Substitutions in a minibinder against a bacterial SH3 domain-containing protein

The target is an SH3 domain-containing protein from Amycolatopsis antarctica.

Target sequence: MGIGVATAATLLTMSAPAGAQTSDVQPADVHAADTLLYAGPNGASIRETASSKGKLVEHVSAGTGIRVQCRTTSSAGNYWYRIYSLPKNTYVYSGNMTSAPGIPSC

Starting minibinder sequence: SREEVKEVIRTLRHLLAMIRSNLERGRYRTARVLAKEFRELFDENADEMDSLGFEEEAMNIMNEFDSLAAEVQRKLA

Folding the sequences together gives this model.
Amino acid sequence: MGIGVATAATLLTMSAPAGAQTSDVQPADVHAADTLLYAGPNGASIRETASSKGKLVEHVSAGTGIRVQCRTTSSAGNYWYRIYSLPKNTYVYSGNMTSAPGIPSC
Amino acid sequence: SREEVKEVIRTLRHLLAMIRSNLERGRYRTARVLAKEFRELFDENADEMDSLGFEEEAMNIMNEFDSLAAEVQRKLA
């Protein structure tokens, strides 16, 4: 019990090469905690901007799951969900999706 | 004007019904022509629909159109 000091030397072991930490099962999927919503009965159009004029990126069929980061408001006052995407985020109109509590504002 | 936008919305809905009917009857090239007409009319009026408070309705109409257009593309591929 009085030898907790020896654990300070254990920190040297933690500087092992990053490749030796494959048992660490934390993949860097920062969007795994995003909220999973589903496209409604007419599917959902994913667009480059949160606007009816936004260029169509993709239309997904009804029931397709989409992870959304946050909610934003269009200039017309309607809610859109932001979706992580490369090279930049995309948007889907909230009226075409299921809803869930606790989705943060962008 | 609001009256003109309401008429555009009625025409867009009629075009959707015609696209759907032609898809159901196997008239895929006709449905494609109607889809082009839908897109042109929507794009011409999108700004006015938004500014006059019809964005929600326009987005629902466009969402339905995108579903039908994807089906037309699949049938003609």

Every structure and every change in binding described here is a prediction, not a measurement.

The first variant, D66Q in the binder's third helix, ranks worse than the starting design, which serves as the parent until a variant outranks it. Glutamine replaces the negative charge of Asp66 with a longer, neutral amide. Neither design can be placed reliably on the target, so no contacts explain the difference.

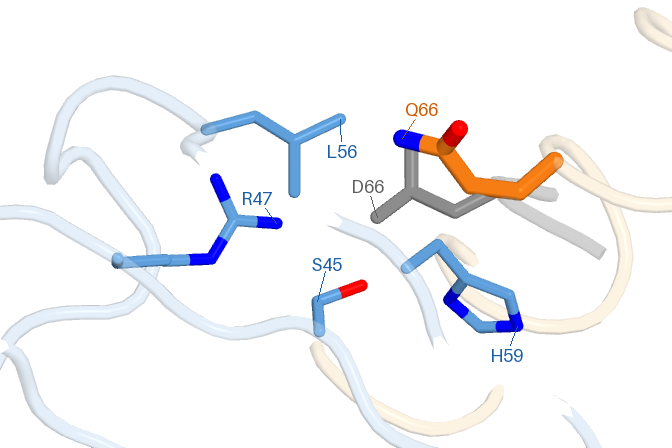
D66Q is shown with the old side chain in gray, the new one in orange, and target residues Ser45, Arg47, Leu56 and His59 in blue. These views use one predicted model apiece and draw its polar contacts as dashes; the text goes by what most predictions agree on, which may be fewer bonds.

D50G, in the second helix, also ranks worse. Glycine removes the side chain of binder Asp50 and tends to destabilize helices by making the backbone more flexible. Either effect could matter, but the binding arrangement is uncertain both before and after.

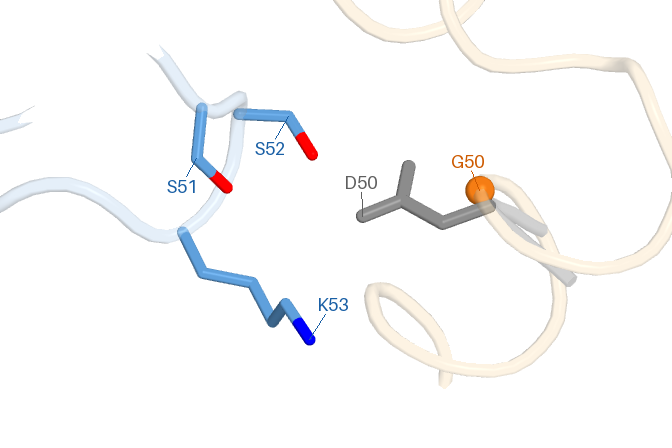
D50G is shown with target Ser51, Ser52 and Lys53.

With M59D in the third helix, the design ranks worse than the parent. The flexible, hydrophobic Met59 of the binder becomes a short acid that is costly to bury. That is a possible reason, though there is no dependable complex to check it against.

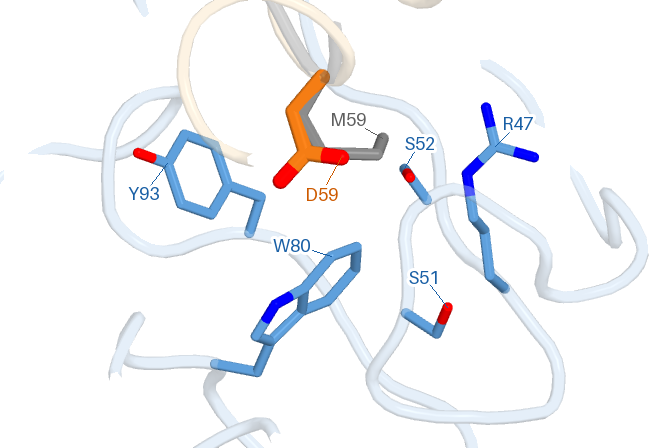
M59D appears beside target Arg47, Ser51, Ser52, Trp80 and Tyr93.

E55R reverses a charge early in the third helix and ranks worse. Arginine is longer than the binder's Glu55 and donates hydrogen bonds where glutamate accepts them. The binder still has no well-defined place on the target.

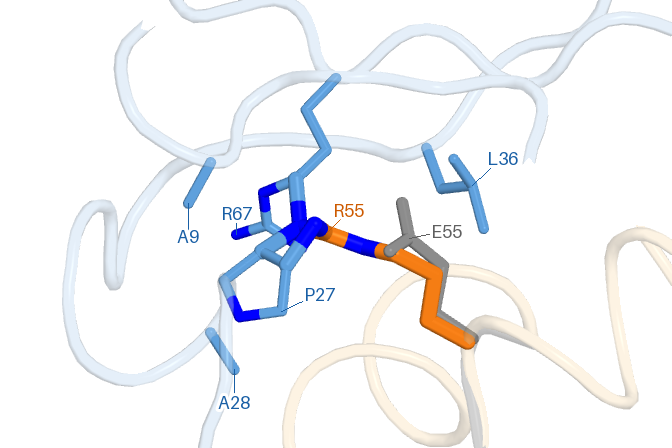
E55R is shown with target Ala9, Pro27, Ala28, Leu36 and Arg67, with the old binder laid onto the new pose.

The variant N63E, further along the same helix, ranks worse too. The amide of binder Asn63 can both donate and accept hydrogen bonds, whereas glutamate only accepts them and adds length and charge. With the docking unresolved, these effects cannot be separated.

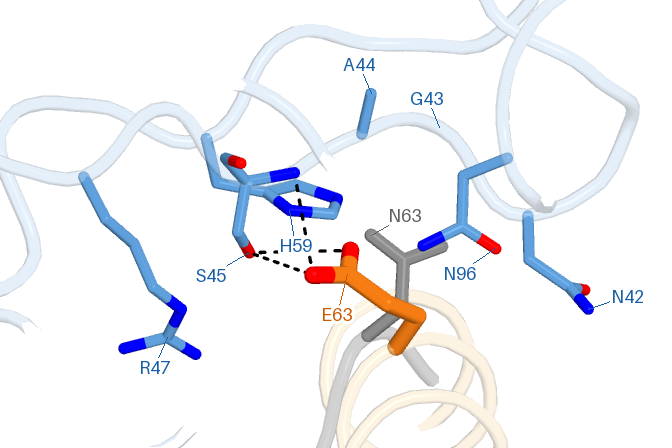
N63E is drawn among target Asn42, Gly43, Ala44, Ser45, Arg47, His59 and Asn96.

E55Q ranks worse, and the starting design remains the parent. Glutamine keeps the shape of binder Glu55 but drops its charge. Together with E55R, this suggests that the acid is useful, although neither variant gives trustworthy contacts.

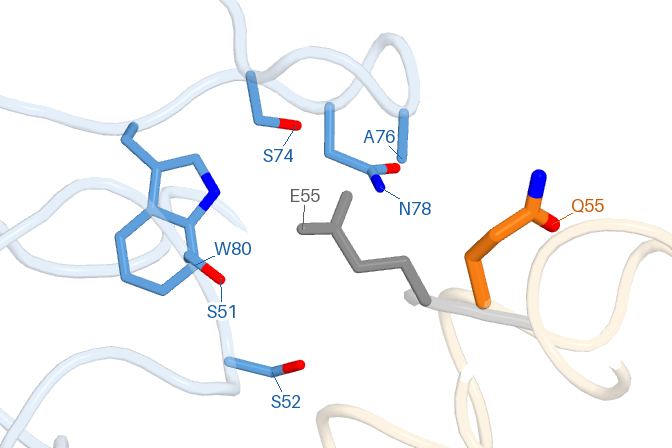
E55Q is shown near target Ser51, Ser52, Ser74, Ala76, Asn78 and Trp80.

E56A, at the neighboring position in the third helix, ranks far better and becomes the parent. The binder now takes up a well-defined position, in which Ala56 only grazes target Asn78 and Tyr93. So little contact is unlikely to account for so large a gain. More plausibly, the bulk or charge of Glu56 interferes with this surface, and the small, helix-friendly alanine removes the obstacle. The variants that follow carry E56A.

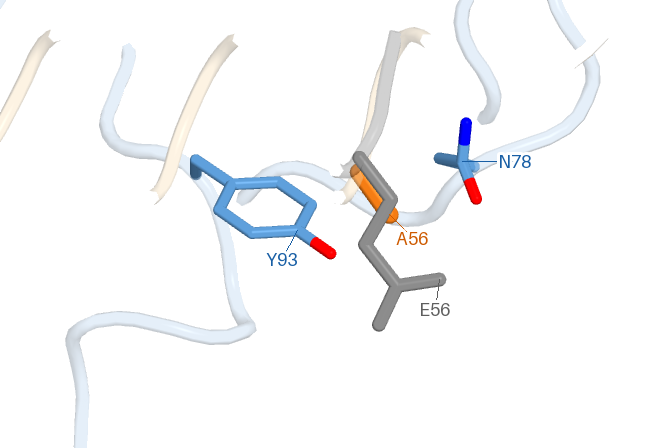
E56A is shown with target Asn78 and Tyr93.

Against this parent, D50V ranks far worse. In the parent, binder Asp50 reaches from the second helix to form a hydrogen bond with target Ser52. Valine's branched hydrocarbon side chain cannot make that bond and is also less suited to a helix. The variant no longer docks in a reliable way.

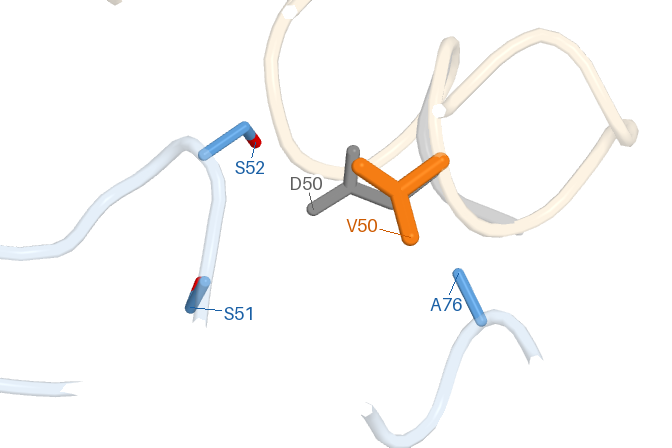
D50V, laid onto the parent's pose, is shown with target Ser51, Ser52 and Ala76.

E55D shortens a side chain by one methylene group and ranks far worse. The parent's Glu55 hydrogen bonds to target Ser74 and Asn78 while resting against Ala76, Asn78 and Trp80. With aspartate, the placement of the binder becomes uncertain. Since the charge is unchanged, the likely lesson is that the carboxylate needs glutamate's reach to meet its partners.

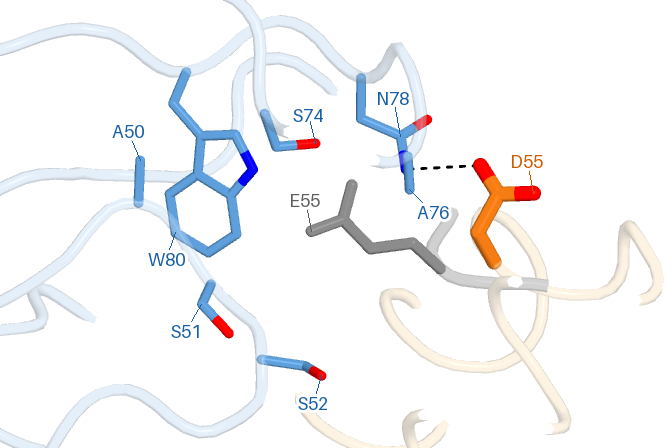
E55D appears with target Ser52, Ser74, Ala76, Asn78 and Trp80.

The charge reversal D50K also ranks far worse. The hydrogen bond acceptor that binder Asp50 offers target Ser52 gives way to a long, positive side chain, and no convincing complex emerges. Lysine sits comfortably in helices, so helix stability alone is a poor explanation. What glycine, valine and lysine share is the lack of a side-chain acceptor.

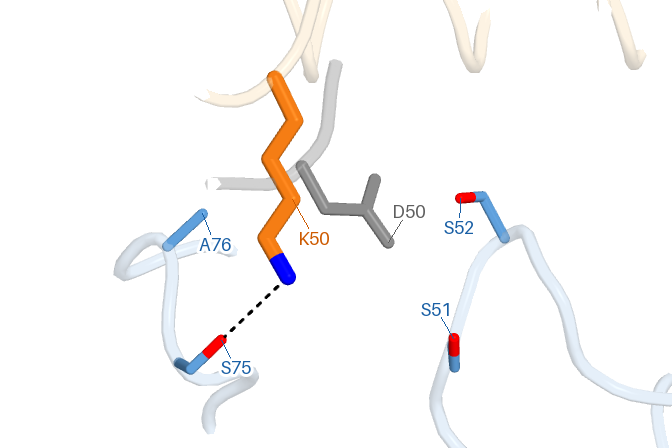
D50K is drawn with target Ser51, Ser52, Ser75 and Ala76.

With E55K, the design ranks far worse than the parent. Lysine could mimic the hydrocarbon stem of binder Glu55, which lies near target Ala76 and Trp80, but its charged amine cannot accept hydrogen bonds from Ser74 or Asn78. The defined binding mode is lost, suggesting that length is not enough without a suitable end group.

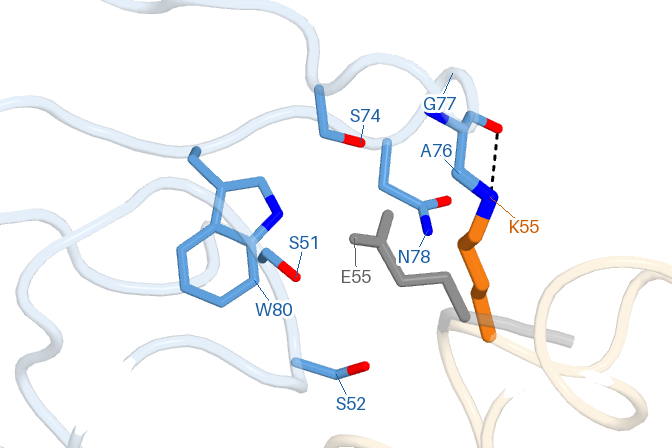
E55K is shown among target Ser74, Ala76, Gly77, Asn78 and Trp80.

E55Q, now made in the presence of Ala56, ranks far worse. Glutamine could in principle reach target Ser74 and Asn78 and hydrogen bond to them as binder Glu55 does, yet the variant has no settled position. Taken with the aspartate, lysine and arginine results, this implies that the site favors glutamate's length and its carboxylate together.

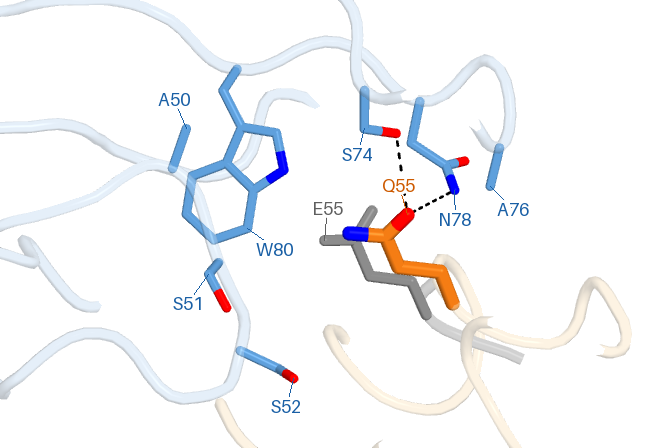
E55Q is drawn with target Ala50, Ser51, Ser52, Ser74, Ala76, Asn78 and Trp80.

D66N, another exchange of an acid for its amide, ranks far worse. In the parent, binder Asp66 forms a salt bridge with target Arg47, hydrogen bonds to Ser45, and lies against Leu56 and His59. Asparagine is nearly the same size but cannot form a salt bridge, and the docking becomes unreliable. The charge pair is probably what matters, which would also fit the earlier result for D66Q.

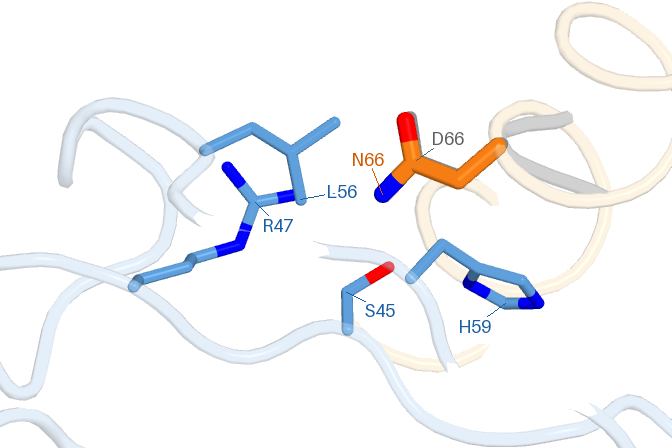
D66N, laid onto the parent's pose, is shown with target Ser45, Arg47, Leu56 and His59.

S67T, in the third helix, ranks worse. Binder Ser67 sits against target His59, while Thr67 makes a hydrogen bond to that residue. The contacts do not explain the decline, though threonine's branched side chain may fit the helix less well. An added hydrogen bond does not guarantee stronger predicted binding.

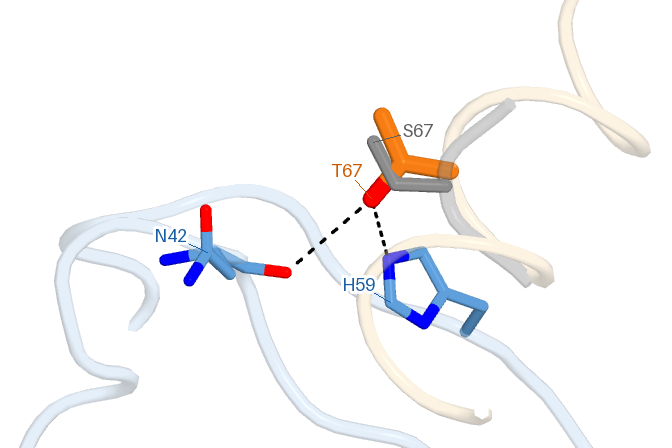
S67T appears beside target Asn42 and His59.

The variant A56R ranks worse, so alanine stays. Where binder Ala56 lightly brushes target Asn78 and Tyr93, Arg56 leans against Tyr93, as arginine often does with aromatic rings. Long side chains of either charge now rank below alanine, which suggests that small size is worth more here than the extra contact.

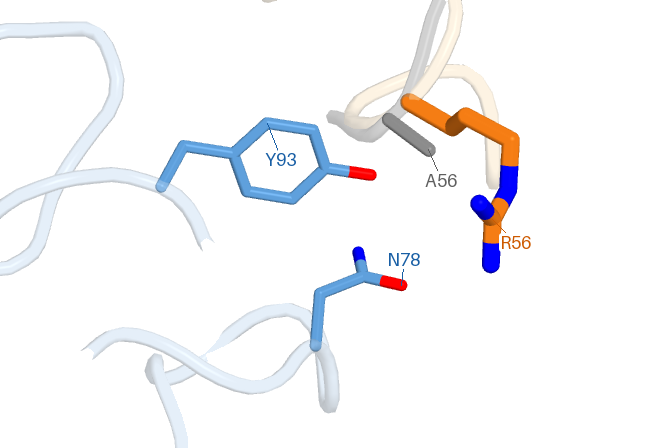
A56R is shown with target Asn78 and Tyr93.

M62A, in the third helix, ranks far better and is carried forward. Binder Met62 has only marginal contact with target Arg47, and the same is true of Ala62. The gains appear on the binder's second helix: Ala46 now meets target Ser52, and Asp50 settles against that serine and adds a hydrogen bond to its backbone. A reasonable inference is that removing methionine's bulk lets the second helix sit closer to this target loop.

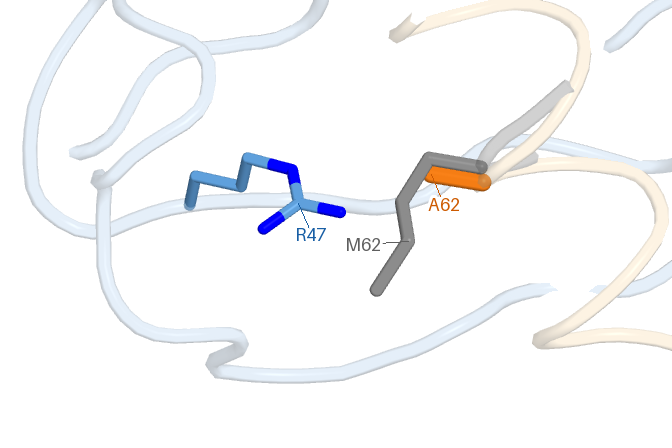
M62A is shown with target Arg47.

The best design overall is E56A+M62A, which ranks far better than the start and has a confidently predicted interface.

Final sequence: SREEVKEVIRTLRHLLAMIRSNLERGRYRTARVLAKEFRELFDENADEMDSLGFEAEAMNIANEFDSLAAEVQRKLA

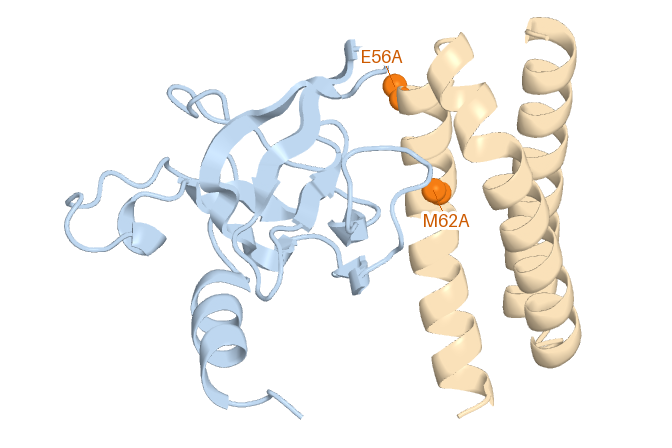
The whole final complex is shown with the target in pale blue, the binder in pale orange, and the side chains changed by E56A+M62A as orange spheres.

For this target, the predictions favor a binder that presents precisely placed acids on its second and third helices. In the final model, binder Glu55 hydrogen bonds to target Ser74, Asn78 and Trp80, and appears to need both its length and its charge. Binder Asp66 pairs with target Arg47 and hydrogen bonds to Ser45, while binder Asp50 holds the side chain and backbone of target Ser52. Every replacement tried at these positions ranks worse, including the conservative ones.

Between the acids of the third helix, binder Met59 provides a hydrophobic contact with target Arg47, Ser52, Trp80 and Tyr93. Binder Asn63 uses its neutral amide to hydrogen bond with the backbone of target Asn42, Gly43 and Ser45, and with the Ser45 side chain. These roles would explain why acids fare worse at both positions, although those variants are compared only with the starting design. Binder Ser67 is preferred to threonine beside target His59. On the second helix, binder Phe42 and Ala46 contact target Ser52, and binder Asp47 forms a salt bridge with target Lys53, but no variant tests their importance.

The predictions also favor alanine at binder positions 56 and 62, where direct contact is minimal and larger side chains seem to get in the way. They argue against long, charged residues at 56, against methionine's bulk at 62, and against removing, neutralizing or reversing the acids at 50, 55 and 66.